# Editing a nanobody against minor tail protein

The target is minor tail protein: MAIQVPQTRQSLADAWKALGNWFGCATGAPGTSQTPSNESTGGGYARAQTVWTSGSGGNVTGSAVSIAVPASTVTHAIMASAASVGAANMIDNCAVTQAIFSTPGNVVLTPTLGIA

The starting nanobody, numbered sequentially: EVQLVESGGGLVQPGGSLRLSCAASGFTLSDYFMSWVRQAPGKGLEWIGRIYQNGGTNYNPSLKSLVTISRDNSKNTLYLQMNSLRAEDTATYYCARPSGSGLIIDYNGLEGLAYWGQGTTVTVSS

Backbone model:
Amino acid sequence: MAIQVPQTRQSLADAWKALGNWFGCATGAPGTSQTPSNESTGGGYARAQTVWTSGSGGNVTGSAVSIAVPASTVTHAIMASAASVGAANMIDNCAVTQAIFSTPGNVVLTPTLGIA
Amino acid sequence: EVQLVESGGGLVQPGGSLRLSCAASGFTLSDYFMSWVRQAPGKGLEWIGRIYQNGGTNYNPSLKSLVTISRDNSKNTLYLQMNSLRAEDTATYYCARPSGSGLIIDYNGLEGLAYWGQGTTVTVSS
């Protein structure tokens, strides 16, 4: 079901982006609670902030963020309201094409939010 | 229905240039980020770059000096300009659109791409 009015879609997208701009990685499904499972640990891992830019018609685009990860397989990204890992601050998550790091490296993520 | 139709491929000599087109129908092009992806014979998919809803672009670092993505919203058409082509640029070139809603994370350029064109083939050969 789609919202027909572009201005309404954009107001909702803007409210969504206001919830947070921190992004992290996970090595398995983070789940549906506000505290993510399987978030990356070690190897200098920390969440990073995007800078949101509103579009029109229900879209928001974030700047690229670089996240240091240990040797691991990254399968998901996490959107959160704060930098603190392990707290109840996950806003959402999504699967990414898995990224296999045989040695520590960086994941470069560019987030977008869409309301249709 | 959502359709993407690539065109402009063909035979080009090394060092040459080519502009590919992607005609979009069934949706407004500027409401979605759009991506170009290529597949060389016998190889996997390689992300070329994307153009975001606000017009900003992001490119595969290994291709950044060779390509430019643009769009013409009045024609609902996406473009890929390629310069200084080499034999390794021989591939089928696709434009692609995401599914359109939710959180979509662009990590390696291929995430969330739901609608693809049939592709246009570029052959770089002397």

All structures and binding outcomes here are computer predictions, not measurements.

## CDR3 along the target's strands

The first design makes Ile105Asp, Asp106Asn and Glu111Phe in the binder's CDR3 loop. Ile105 sits in a hydrophobic patch including target Phe23, Val96 and Leu109, while Asp106 and Glu111 hydrogen-bond to the target backbone at Thr110 and Thr97, respectively. Predicted affinity decreases, and no reliable binding pose emerges. Burying a charge at 105 is a likely cost.

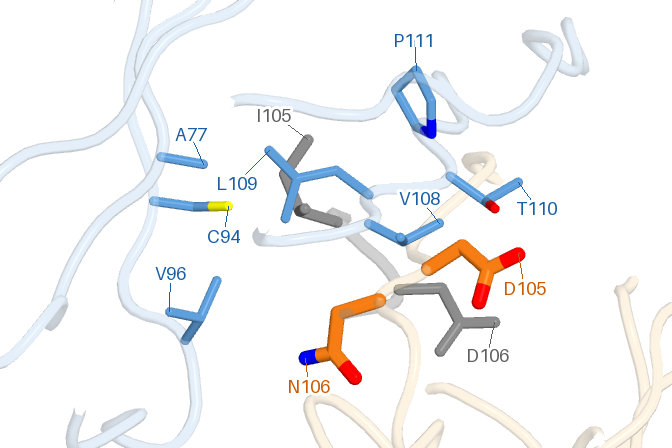
Ile105Asp and Asp106Asn, overlaid on the earlier pose near target Val96, Leu109 and Thr110, with old side chains gray, new ones orange and target residues blue. The close-ups each come from a single predicted structure, whose polar contacts are dashed; the text counts only contacts that most of the models share.

Again from the starting sequence, Gly100His and Glu111His replace a glycine grazing target Gly114 and Ala116 and the glutamate lying against target Val96. The pair is computed to be unfavorable, with an uncertain pose. The rings may be hard to accommodate.

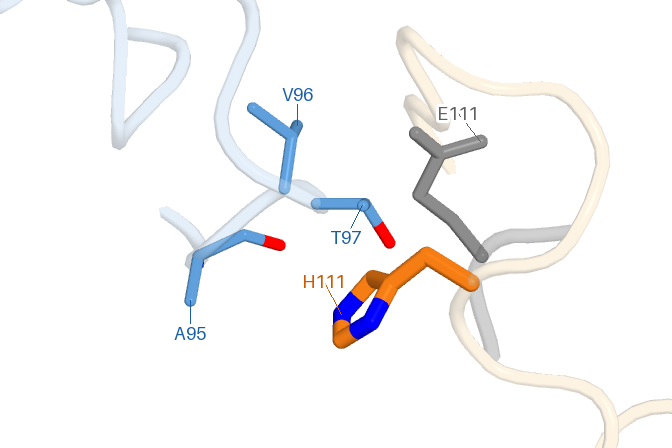
Glu111His on the earlier pose, beside target Val96 and Thr97.

Gly102Asp and Ile104Thr change residues whose backbones pair with target Gly114 and Thr112. Predicted affinity is lower, and the binder's placement is unclear. Both new residues retain the bonding groups, so altered loop shape is one possible cause.

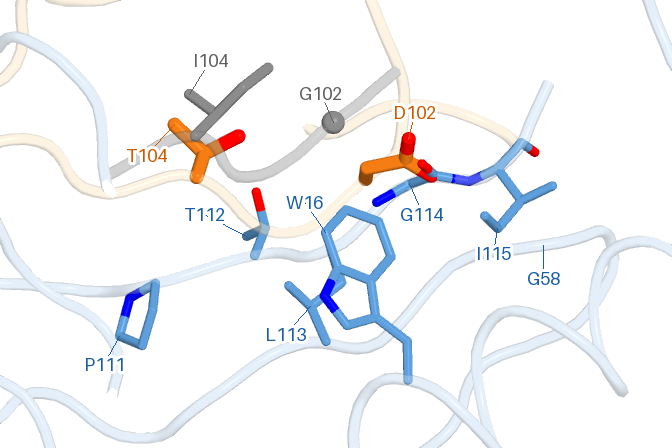
Gly102Asp and Ile104Thr on the earlier pose, along target Thr112 to Gly114.

Next come Phe33Tyr, in CDR1 against target Thr112, and Leu103Phe, nestled among target residues including Phe23, Met79 and Leu113. Predicted affinity decreases, without a dependable pose. An aromatic ring may be too large for leucine's niche.

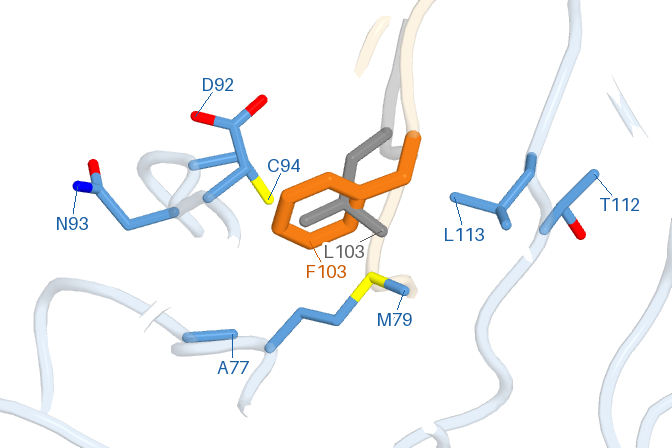
Leu103Phe near target Met79, Cys94 and Leu113.

Leu103Ile changes that same leucine, while Tyr107Pro removes a ring resting on target Ala99, Val107 and Leu109. This is computed to be unfavorable and leaves the pose unresolved. Isoleucine branches closer to the backbone and proline restricts it, so either could disturb the fit.

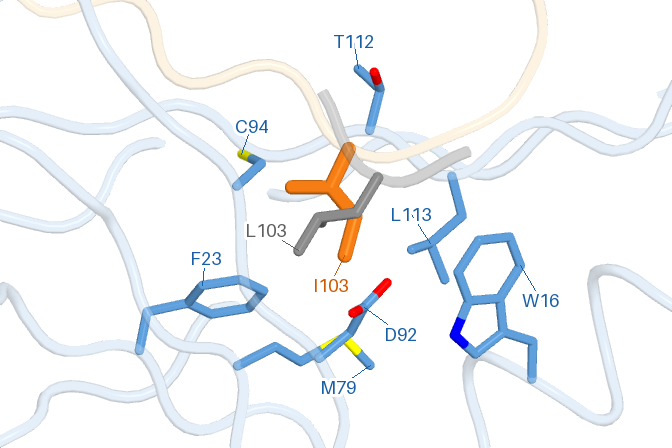
Leu103Ile on the earlier pose, among target Phe23, Met79 and Leu113.

Ile105Thr edits the hydrophobic patch contact, and Asn108Ser a residue just reaching target Thr97. Predicted affinity is lower, with no trustworthy pose. Like aspartate, threonine probably brings polarity where the target offers mainly nonpolar surface.

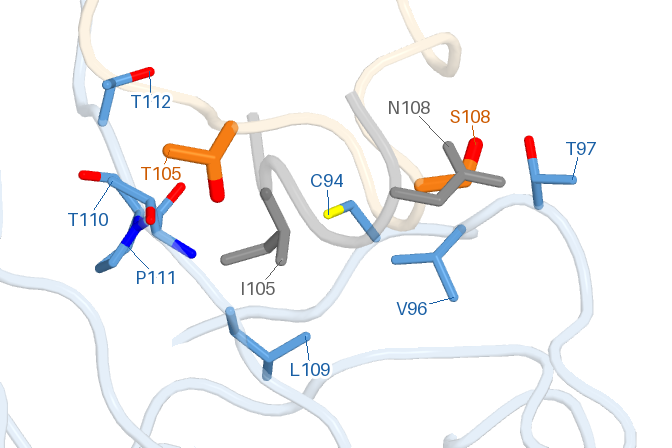
Ile105Thr and Asn108Ser on the earlier pose, near target Val96, Thr97 and Leu109.

Gly100Asp, Ile104Leu and Asp106Ser alter the glycine near target Gly114 and the backbone partners of target Thr112 and Thr110. Predicted affinity decreases. The pose is too uncertain for contacts to explain why.

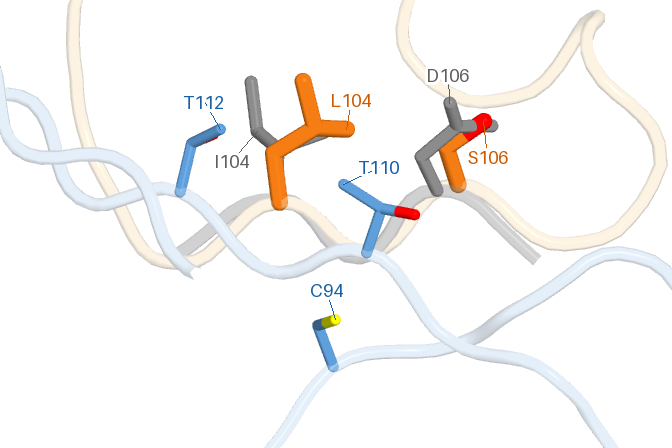
Ile104Leu and Asp106Ser beside target Thr110 and Thr112.

## CDR2 and CDR3 together

Asn58Glu changes a CDR2 residue skimming target Thr110, and Glu111Thr shortens the residue meeting target Val96 and Thr97. The pair is computed to be unfavorable. Without a settled pose, added charge at 58 and poorer fit at 111 remain guesses.

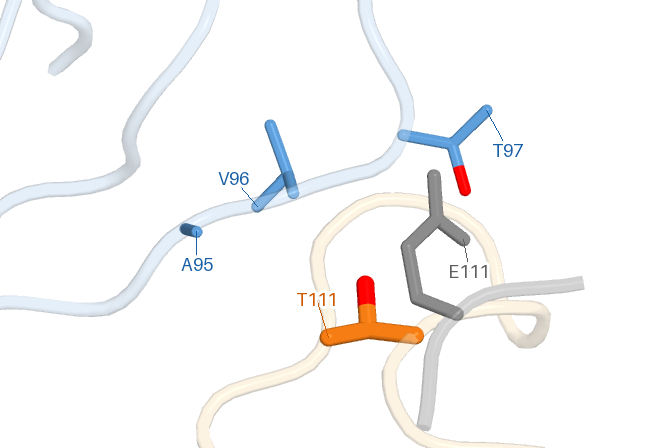
Glu111Thr next to target Ala95, Val96 and Thr97.

Gln53Asn shortens a side chain touching target Asn59, while Gly102Ser and Ile104Asn change the partners of target Gly114 and Thr112. Predicted affinity is lower and the pose is doubtful. As before, CDR3 may need glycine's flexibility or isoleucine's preference for an extended backbone.

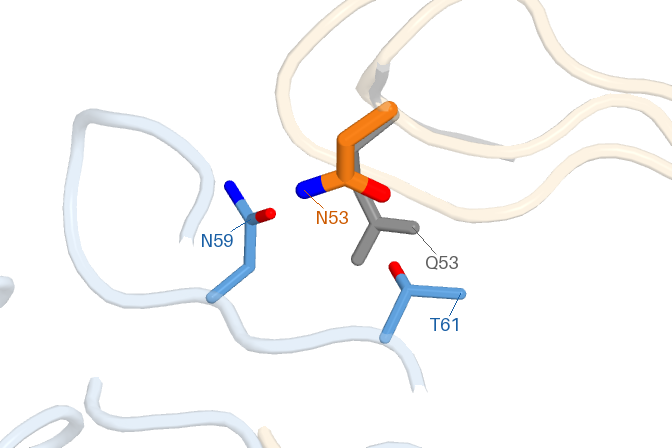
Gln53Asn on the earlier pose, near target Asn59 and Thr61.

Tyr52Ser removes a ring lying on target Thr61 and Thr110, and Ile105Gln puts an amide at the hydrophobic patch. Predicted affinity decreases, again with no reliable placement. Both edits plausibly sacrifice packing.

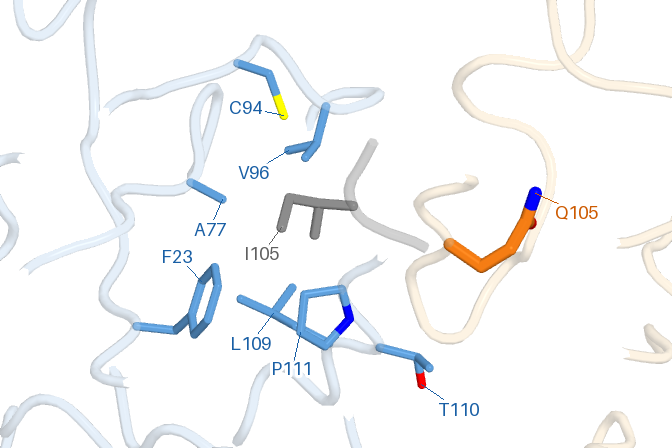
Ile105Gln on the earlier pose, among target Phe23, Val96 and Leu109.

Gln53Asn, beside target Asn59, is now paired with Tyr107Ile, at the contact with target Ala99, Val107 and Leu109. Predicted affinity increases, and this replaces the starting sequence as the working design. Binder Asn53 hydrogen-bonds to target Thr61, and Ile107 meets target Val96, Val107 and Leu109, although binder Leu103 loses target Phe23. An aliphatic side chain may suit this aliphatic surface, but neither edit is tested alone.

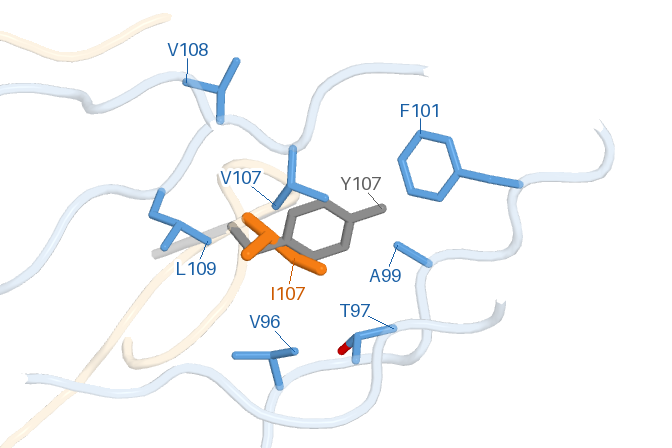
Tyr107Ile among target Val96, Val107 and Leu109.

## Around target Thr97 and the neighboring strand

Leu29Ile, Asn108Arg and Glu111Pro follow. Binder Leu29 has no lasting target contact, Asn108 brushes target Thr97, and Glu111 touches target Val96 and hydrogen-bonds to Thr97. The combination is computed to be favorable and is kept.

The pose shifts. Arg108 lies against target Ala99 and Phe101 and pairs its backbone with target Val108, while Pro111 makes a backbone hydrogen bond to target Thr97. Longer pairing along the target strand may explain the gain, and glutamate at 111 proves dispensable here.

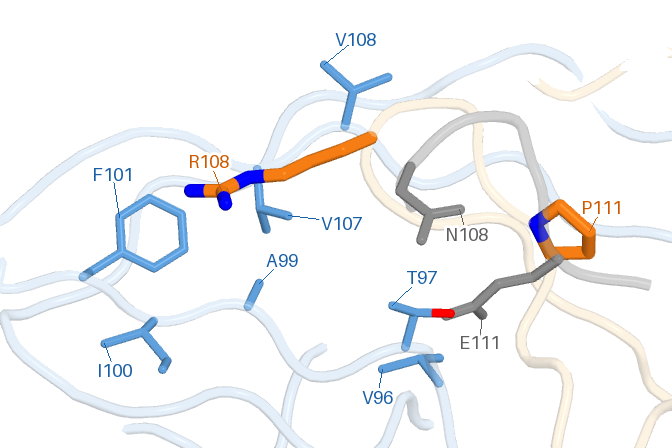
Asn108Arg and Glu111Pro near target Thr97, Phe101 and Val108.

Ser101Thr, Ile104Asn and Asp106Asn change a light contact with target Gly114 and the backbone partners of target Thr112 and Thr110. Predicted affinity is far lower, and the pose becomes uncertain. Asparagine favors strands less than isoleucine does, which could undermine the pairing.

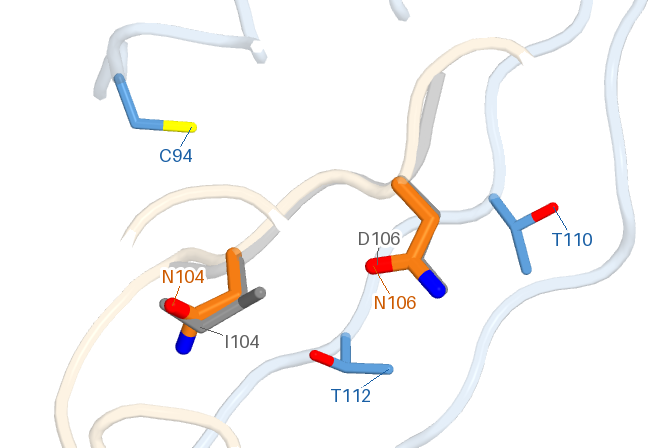
Ile104Asn and Asp106Asn beside target Thr110 and Thr112.

Ile107Leu reshapes a side chain touching target Val74, Val96, Val107 and their neighbors, and Arg108Asn restores the original residue beside target Ala99 and Phe101. Predicted affinity is higher, so both enter the working design. Leu107 contacts target Val96, Ala99, Val107 and Leu109. Asn108 keeps the backbone pairing and adds a hydrogen bond to target Val108's backbone, which may outweigh the lost arginine packing.

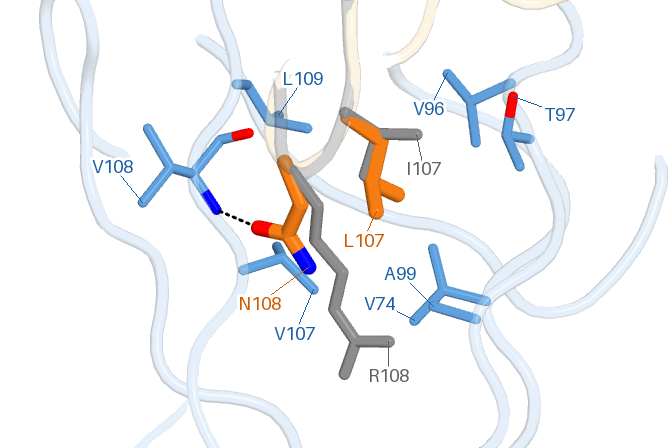
Ile107Leu and Arg108Asn near target Val96, Val107 and Val108.

Ile104Tyr enlarges the partner of target Thr112, and Leu110Ser shrinks a residue resting on target Thr97. Predicted affinity decreases. Both contacts survive, but binder Asn53 loses a hydrogen bond to target Ile115 and binder Leu107 loses target Ala99, suggesting an indirect cost.

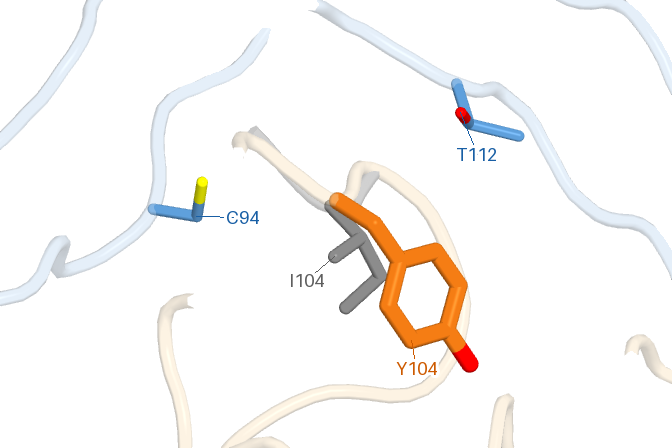
Ile104Tyr beside target Cys94 and Thr112.

## Near the end of the target chain

Asn53Gln lengthens the residue bonded to target Ile115's backbone, while Gly112Ile adds bulk where glycine skims target Ala95 to Thr97. This is computed to be unfavorable. Gln53 bonds to target Gly58 instead, Ile112 meets target Ala95 and Val96, and binder Asp31 gains a salt bridge with target Arg9. Losses elsewhere may count for more, including hydrogen bonds from binder Asn54 and Pro111 to target Ser56 and Thr97.

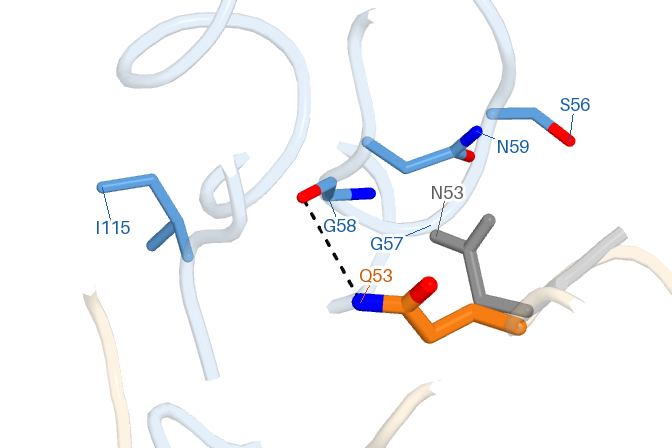
Asn53Gln near target Gly57, Gly58 and Ile115, with the old binder overlaid on the new pose.

Asn53Ser and Leu110Val trim the residues contacting target Ile115 and Thr97. Predicted affinity decreases sharply. Val110 still touches target Thr97, but Ser53 only grazes target Ala116. The missing hydrogen bond may contribute, though the contacts do not explain so large a drop.

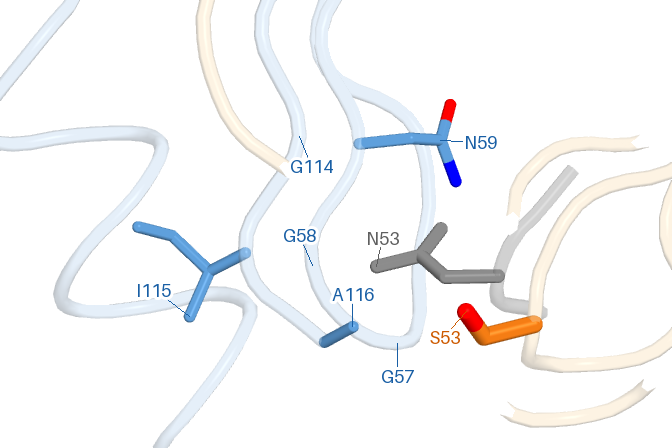
Asn53Ser near target Ile115 and Ala116.

Pro98Tyr replaces a residue with no persistent target contact, and Ser101Arg one that brushes target Gly114. Predicted affinity increases, and both are kept. Neither new residue steadily touches the target. Binder Asn54 takes over the bond to target Ile115 from Asn53 and reaches target Ala116, while binder Tyr52 gains target Thr112. Contacts with target Ser56 and Met79 are lost. The benefit may come indirectly, through loop shape.

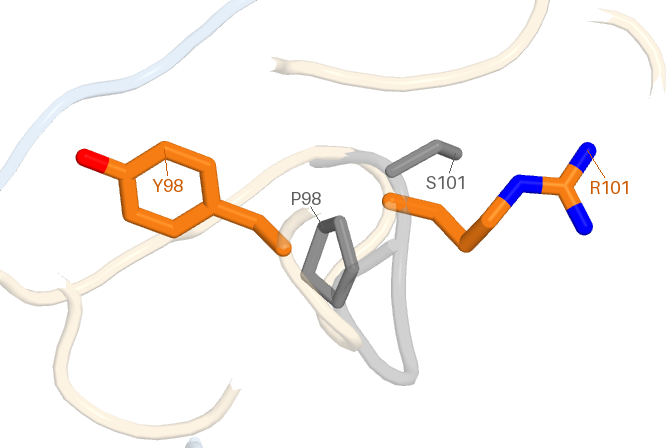
Pro98Tyr and Ser101Arg, with no target residue close enough to draw.

## The whole interface

The best design overall is: EVQLVESGGGLVQPGGSLRLSCAASGFTISDYFMSWVRQAPGKGLEWIGRIYNNGGTNYNPSLKSLVTISRDNSKNTLYLQMNSLRAEDTATYYCARYSGRGLIIDLNGLPGLAYWGQGTTVTVSS

It carries Leu29Ile, Gln53Asn, Pro98Tyr, Ser101Arg, Tyr107Leu and Glu111Pro. Its predicted affinity is far higher than the starting nanobody's, and its interface is modelled with confidence.

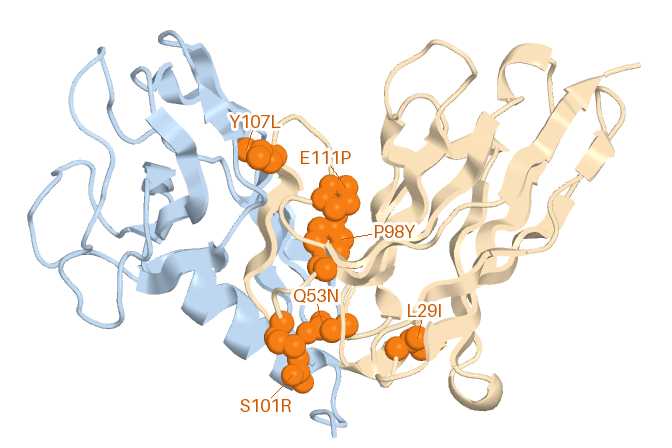
The final complex, with the target pale blue, the binder pale orange and side chains changed from the start as orange spheres.

The predictions favor a CDR3 that joins the target like an extra strand, with binder positions 102, 104, 106 and 108 pairing with the backbones of target Gly114, Thr112, Thr110 and Val108. Glycine, isoleucine, aspartate and asparagine, respectively, fare best there.

Between them, the predictions favor aliphatic side chains: Leu103 against target Phe23 and Leu113, Ile105 against target Val96 and Leu109, and leucine or isoleucine at 107 against target Val96 and Val107. Binder Phe33 and Tyr52 add aromatic packing on target Thr112, while asparagines at 53 and 54 meet the end of the target chain.

Designs with polar residues at 105, a reshaped 103, or replacements at 102, 104, 106 or 110 all have lower predicted affinity, so these are the changes to avoid. Because every design combines edits, each single-position preference remains an inference.